The chemical problem at this site on the peptide methionine sulfoxide reductase MsrA, from Pseudomonadota, was one of mixed character. Aromatic rings and cysteines lay among acidic and polar side chains, many of them on loops, so a binder had to cover nonpolar surface without stranding polar groups. The binder here was a nanobody. All structures and effects on binding were computed, and none was measured.

Target sequence: MTQQAIFAGGCFWCVEAVFNQIKGVEKATSGYINGTTENPTYKEVCTGETGHAEAVKVEFDATVISYEKLLDIFFSIHNPTQLNHQGEDVGTQYRTGIYYLNDEQEQLANKKIAELQPHFAEKIVTEVLPAQTFYPAEDYHQGYLLQNPQNSYCNLVATPKFLKAKVKFEEIWK

Starting nanobody: QVQLQESGGGLVQAGGSLRLSCAASGNTYSTYRMGWYRQAPGKEREFVAAIAYQGYTLYADSVKGRFTISRDNAKNTVYLQMNSLKPEDTAVYYCASGRGEYWGQGTQVTVSS

Structure prediction before any mutation:
């Protein structure tokens, strides 16, 4: 039984790569969501004027992996206390967000935030909002981390996050 | 074929200033976030500063208050004003566009005591 979850945790290259390696995740797709424009391009999103966040849509088998486990993964791979940036990536498109598709996802997301807050010195600023239309990003963004192993940004920023996730979630890693 | 070109590096005494420039082609500059990184001998490349198209800036803690990043979107150019330089700032400085889709060749900054 395939379900969907949508997360924004900064640059979607790393987030996509991690989720695509998790047992029970059938596909993770990089895209844009919860802005004010339709059919945005990467260049348009980079202006900050579209309101869209970089996000990953996760298609998963709920009989294999729970939405709650997906939340654990999501919060482990980014800093949810950073506003208008994620690490070195500055701009509102890199904000932290959970875009829920039903009431259960909303309830579980808010519960997870409350459970995690004591572990962070600063307030978790992850927005929890109804998902709007998800717009897949351009094809060259899909699978970018693994296809571009020589990219210096990937090596400095994305690959460390990916390797940390691999160690932490080894039991459910493909 | 040069897509990002740094300039303005050199030798400067501690306490001095330098201004780095990074000229980009329109495709590599575009609406992208632009950033400066640096790499000292024997160390890994580290983040220095970044500026979003919309103007938000971010600085590494080690350079806050001393370095200022700016951009001129009409000239496809990003700048790094480096004041109160320290020997620890000695490195090759690299300009990058977006999330590292493009990197420059680097410019050497050497700060003597």
């Amino acid at each position: 039984m395939t379900q969907q979850a949508i997360f924004a945790g900064g640059c979607f290259w790393c987030v996509e790569a991690v989720f695509n390696q998790i047992k029970g995740v059938e596909k993770a797709t990089s895209g844009y969501i919860n802005g004010t424009t339709e059919n945005p391009t990467y260049k348009e999103v980079c202006t900050g004027e579209t309101g869209h966040a970089e996000a990953v849509k996760v298609e998963f088998d709920a009989t294999v992996i729970s939405y709650e486990k997906l939340l654990d993964i999501f919060f482990s791979i980014h800093n949810p206390t950073q506003l208008n940036h994620q690490g070195e990536d500055v701009g509102t498109q890199y904000r932290t967000g959970i875009y829920y598709l039903n009431d259960e996802q909303e309830q579980l997301a808010n519960k997870k935030i409350a459970e995690l807050q004591p572990h962070f010195a600063e307030k978790i600023v992850t927005e929890v909002l109804p998902a709007q239309t998800f717009y897949p990003a351009e094809d060259y963004h899909q699978g970018y981390l693994l296809q571009n192993p020589q990219n210096s940004y990937c090596n400095l920023v994305a690959t460390p996050k990916f390797l940390k996730a691999k160690v932490k979630f080894e039991e459910i890693w493909k | 074929q040069v897509q990002l070109q740094e300039s303005g590096g050199g030798l400067v005494q501690a306490g001095g200033s330098l201004r780095l420039s990074c000229a980009a082609s329109g495709n590599t500059y575009s609406t992208y976030r632009m950033g400066w990184y640096r790499q000292a001998p024997g160390k890994e490349r580290e983040f220095v500063a970044a500026i979003a198209y919309q103007g938000y800036t971010l600085y590494a803690d080690s350079v806050k208050g001393r370095f200022t990043i700016s951009r001129d979107n009409a000239k496809n150019t990003v700048y790094l004003q480096m004041n109160s330089l320290k020997p620890e700032d000695t490195a090759v400085y690299y300009c990058a566009s977006g999330r590292g889709e493009y990197w420059g060749q680097g410019t050497q900054v050497t700060v003597s005591s």

Residues are numbered sequentially along each chain, without an antibody numbering scheme. Every substitution was made in the nanobody, on the best design so far, called the parent sequence.

## T31Q

In CDR1, T31 hydrogen-bonded to the backbone of target K43 and rested against C46 and T47. The T31Q variant underperformed in silico and gave no reliable pose. In these surroundings, the longer amide may have been unable to replace the short hydroxyl-bearing side chain.

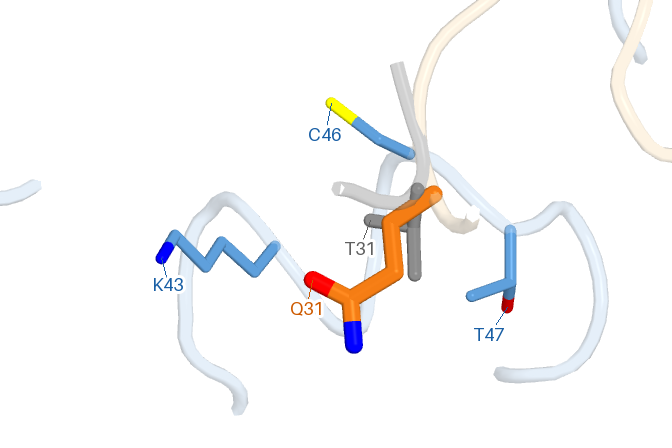
T31Q near target K43, C46 and T47, with the old side chain gray, the new one orange and target residues blue. Here and below, any dashes link polar atoms that lie close in one sampled model; only those that persist from model to model count as bonds in the text.

## Y32D and G98P

Y32 in CDR1 lay against target Y42, K43 and C46, while G98 in CDR3 made no lasting contact. Together, Y32D and G98P brought a large predicted gain and became part of the parent sequence. D32 hydrogen-bonded to target Y42, P98 met target Y153, and the binder's R99 now hydrogen-bonded to target Y94. Aspartate may have suited the tyrosine hydroxyl, and proline may have stiffened the loop, but their contributions could not be separated here.

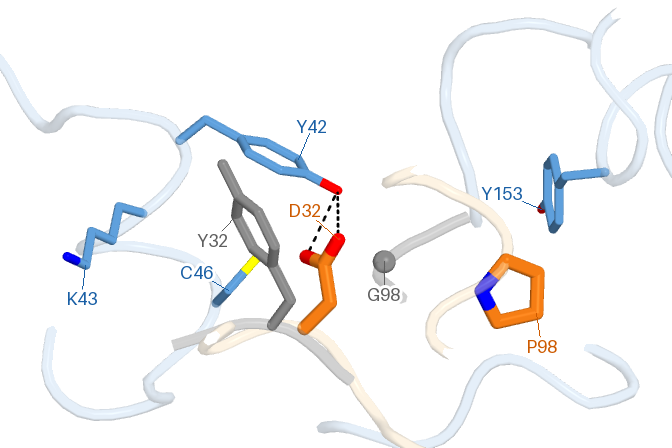
Y32D and G98P with target Y42, K43, C46 and Y153.

## Y29N and I51L

Y29 in CDR1 only grazed target K43, as I51 in CDR2 did target V90. Combining Y29N with I51L produced a large predicted loss, with no dependable pose. Such faint contacts did not explain the result; either residue might have supported the nanobody's own loops.

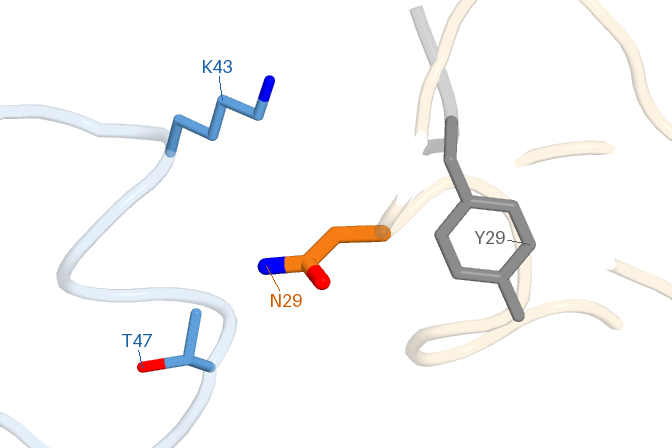
Y29N near target K43 and T47, with the variant laid onto the parent's pose.

## Y53L

The ring of Y53 in CDR2 leaned on target T47. Y53L underperformed badly in silico, and its position on the target was uncertain. Leucine remained hydrophobic but lacked the flat ring and hydroxyl, either of which may have mattered.

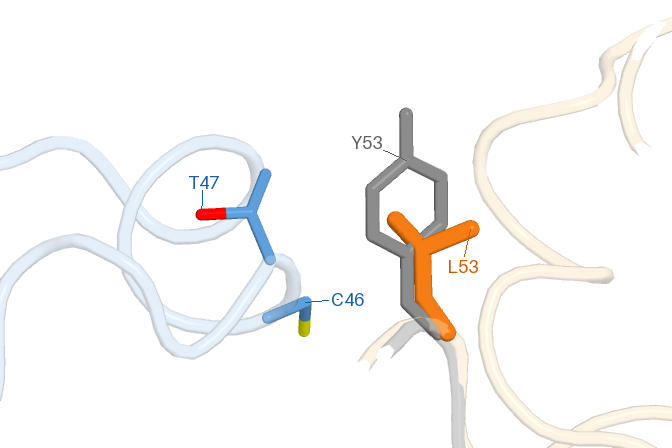
Y53L beside target C46 and T47.

## A52M and L58N

A52 in CDR2 touched target V90, and nearby L58 contacted target H85 and E88. With A52M and L58N, the predicted loss was large and no clear pose emerged. Methionine could have crowded V90, or asparagine could have removed useful nonpolar cover.

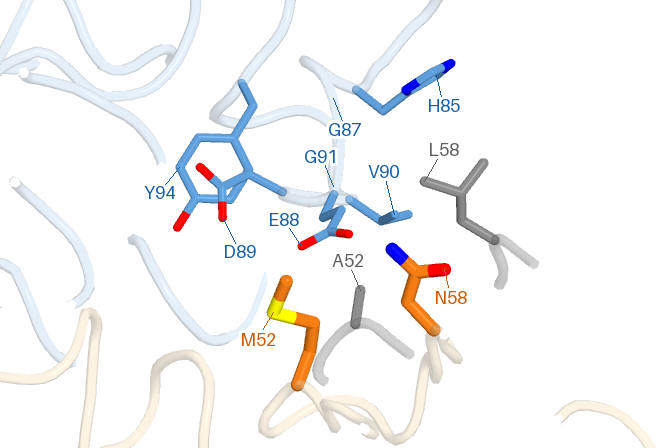
A52M and L58N facing target H85, E88, V90 and neighboring residues.

## A52V

A52V enlarged only the methyl group that met target V90. This variant also fell far behind the parent sequence in silico and could not be placed reliably. Together with the methionine variant, it suggested little spare room at position 52.

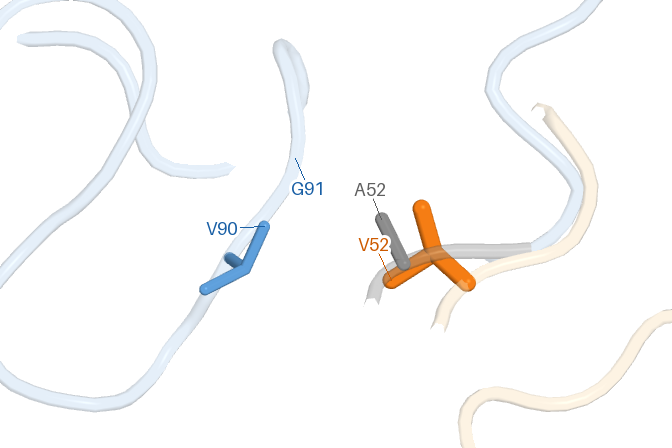
A52V next to target V90 and G91.

## Y29D and R99E

Y29D changed the residue that brushed target K43. R99E reversed the charge of a CDR3 arginine that lay among target C11, W13, Y42 and Y153, hydrogen-bonded to Y94 and formed a salt bridge with E54. A large predicted loss followed, without a trustworthy pose. Repulsion from target E54 was a plausible cause, although Y29D may have contributed.

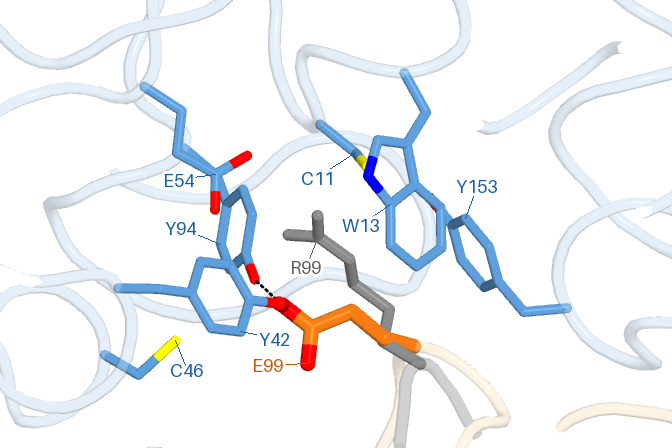
R99E among target C11, W13, Y42, C46, E54, Y94 and Y153.

## T31Q in the D32 and P98 background

In this parent sequence, T31 hydrogen-bonded to the backbone of target K43 and touched K43 and T47. T31Q now outperformed it in silico and was carried forward. Q31 gave up the hydrogen bond and lay against target C46 and T47. The contacts alone did not explain the reversal from the first attempt, but D32 and P98 may have created a setting that accommodated glutamine.

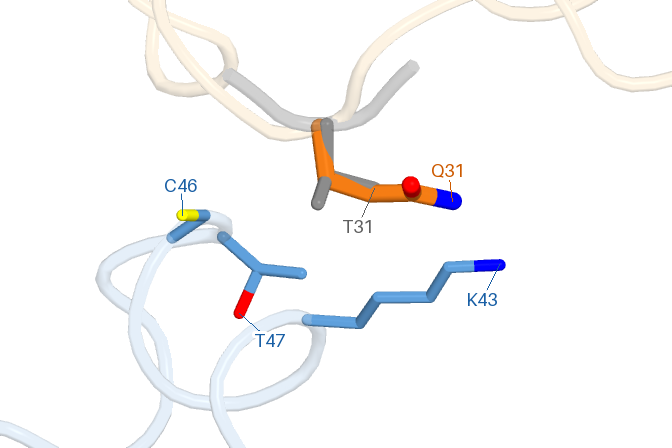
T31Q alongside target K43, C46 and T47.

## Q31T and R33N

Q31 rested on target C46 and T47. R33, also in CDR1, ran along target E88, D89 and V90, with a hydrogen bond to the E88 backbone and a salt bridge to D89. Pairing Q31T with R33N gave a predicted loss.

T31 regained its bond to the target K43 backbone, and N33 touched target V90 and bonded to its backbone. Elsewhere some contacts formed, but hydrogen bonds from D32 to target Y42 and from framework Y37 to target E88 disappeared. Undoing the favorable glutamine may have accounted for part of the loss, leaving the effect of asparagine unresolved.

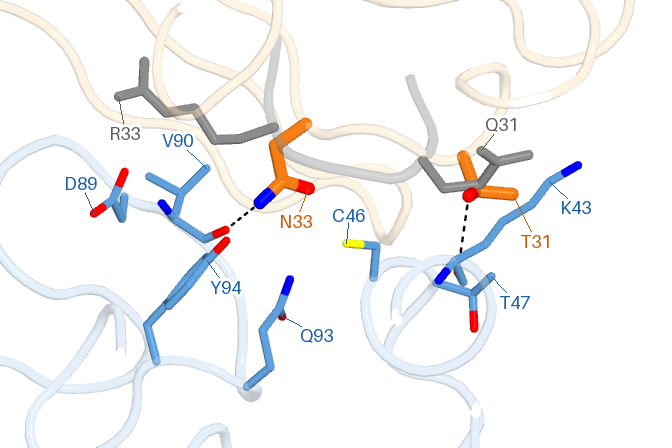
Q31T and R33N with target K43, C46, T47, D89, V90, Q93 and Y94.

## Q54T

The binder's Q54, in CDR2, hydrogen-bonded to target T92. Q54T underperformed by a wide margin in silico and yielded no convincing pose. The shorter, branched threonine may have lacked the reach for this target loop or disturbed CDR2 itself.

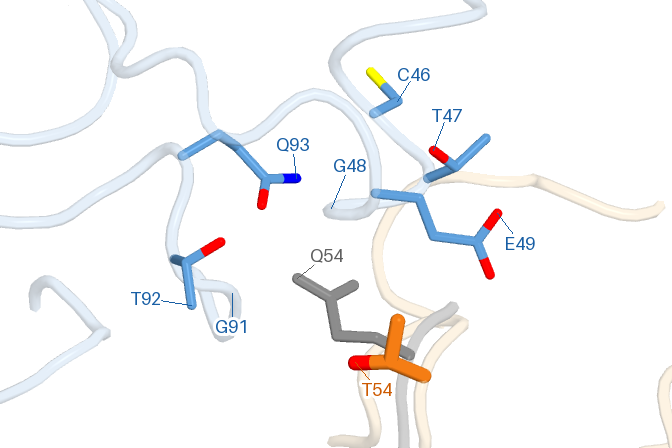
Q54T near target residues C46 to E49 and G91 to Q93.

## R33S

R33S shortened the arginine that spanned target E88 to V90 and paired with D89. The result was a predicted gain, and serine entered the parent sequence. S33 touched only target V90, while D32 gained a hydrogen bond to target Q93 and contact with Y94. L58 shifted from target E88 to V90, and Q54 lost its bond to target T92. The salt bridge thus appeared dispensable, perhaps because a small side chain let its neighbors settle more closely.

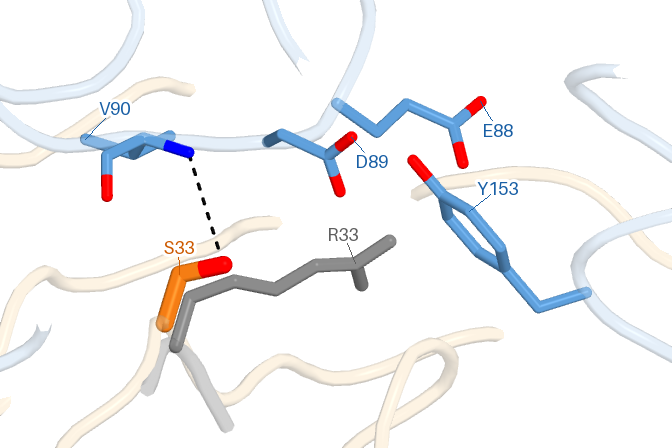
R33S with target E88, D89, V90 and Y153.

## D32T and Y53F

D32 now contacted target C46 and Y94 and hydrogen-bonded to Q93 and Y94, while Y53 still leaned on target T47. The variant carrying D32T and Y53F suffered a large predicted loss, and its pose was unresolved. Removing the carboxylate probably disrupted those hydrogen bonds, though the missing tyrosine hydroxyl could also have mattered.

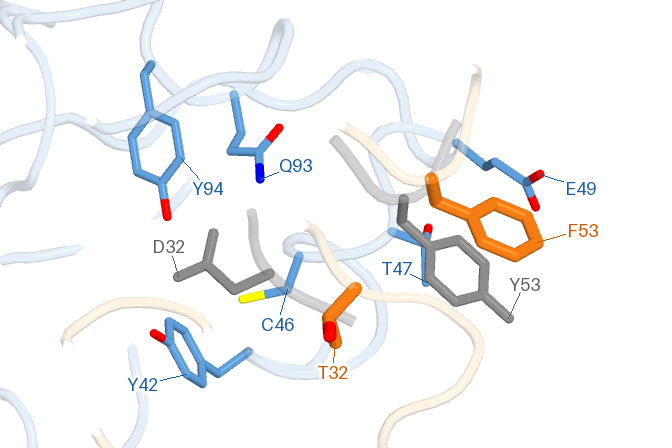
D32T and Y53F near target Y42, C46, T47, E49, Q93 and Y94.

## D32Y

D32Y restored the original tyrosine in place of the aspartate bonded to target Q93 and Y94. It greatly underperformed in silico, with no secure pose. This single substitution showed the predicted value of aspartate in this background, probably as a compact hydrogen-bond acceptor where a ring no longer fitted.

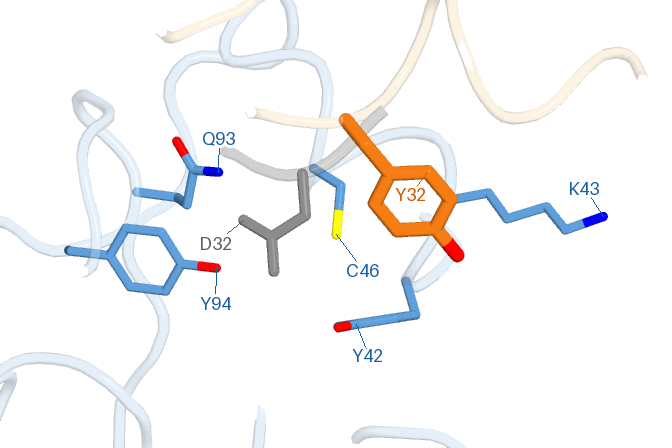
D32Y among target Y42, K43, C46, Q93 and Y94.

## S33P and R99L

S33 touched target V90, and R99 occupied the aromatic pocket, bonding to target Y42 and Y94 and pairing with E54. S33P with R99L led to a large predicted loss and no credible pose. Leucine could supply neither the charge nor the hydrogen bonds, but proline might also have distorted CDR1.

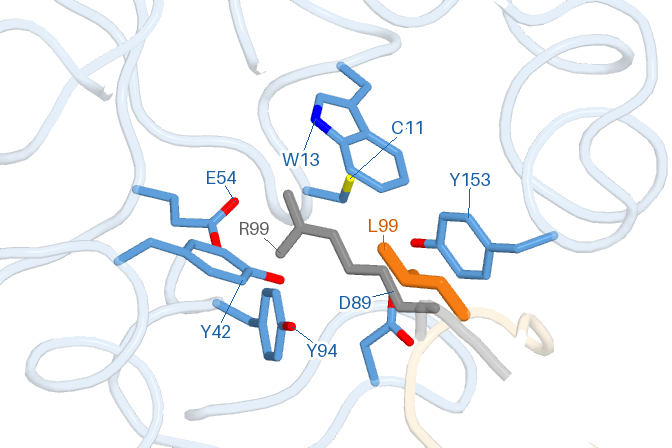
R99L among target C11, W13, Y42, E54, D89, Y94 and Y153, with the variant laid onto the parent's pose.

## E101I

E101 in CDR3 lay against target N151, hydrogen-bonding to it and to the backbone of S152. E101I markedly underperformed in silico. Isoleucine merely skimmed target W13, Y144 and N151, apparently trading polar anchoring for little nonpolar contact.

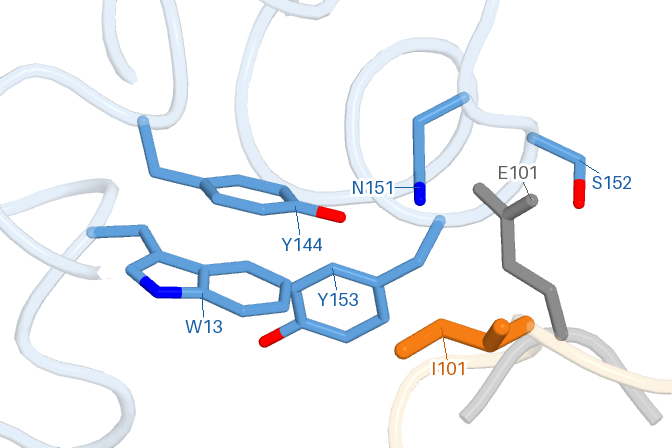
E101I near target W13, Y144, N151, S152 and Y153.

## What the predictions favored

The best design was the R33S variant, which also carried T31Q, Y32D and G98P. It far outperformed the starting nanobody in silico, and its interface was modelled with confidence.

Final nanobody: QVQLQESGGGLVQAGGSLRLSCAASGNTYSQDSMGWYRQAPGKEREFVAAIAYQGYTLYADSVKGRFTISRDNAKNTVYLQMNSLKPEDTAVYYCASPRGEYWGQGTQVTVSS

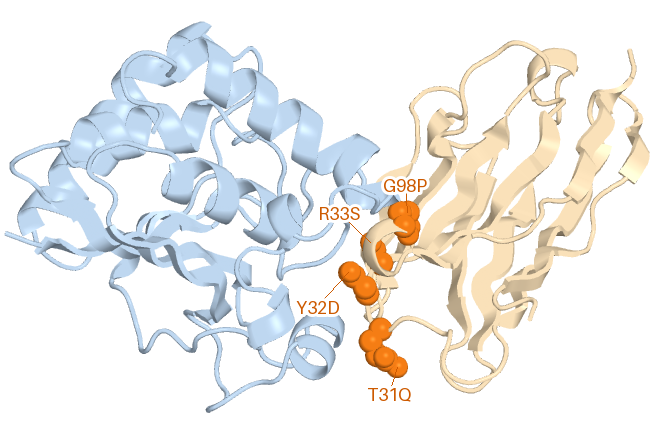
The final complex, with the target pale blue, the binder pale orange and side chains that differ from the start shown as orange spheres.

The predictions favored a long cationic side chain at binder position 99, passing the target's aromatic rings to reach E54, although arginine was never replaced alone. They favored carboxylates at 32, facing target Q93 and Y94, and at 101, facing target N151 and S152. Near target V90, small residues did best: serine at 33 and alanine at 52. Beside target T47, tyrosine was preferred at 53, and glutamine at 31 once D32 and P98 were present. Binder Y37 and F47 met target E88, and L58 covered target H85 and V90, but none was tested individually.

The changes to avoid, by these predictions, were added bulk at 32 or 52, leucine at 53, threonine at 54 and a hydrophobic replacement at 101. Removing the positive charge at 99 also looked risky, as did assuming that lightly touching residues such as Y29 and I51 were free to change.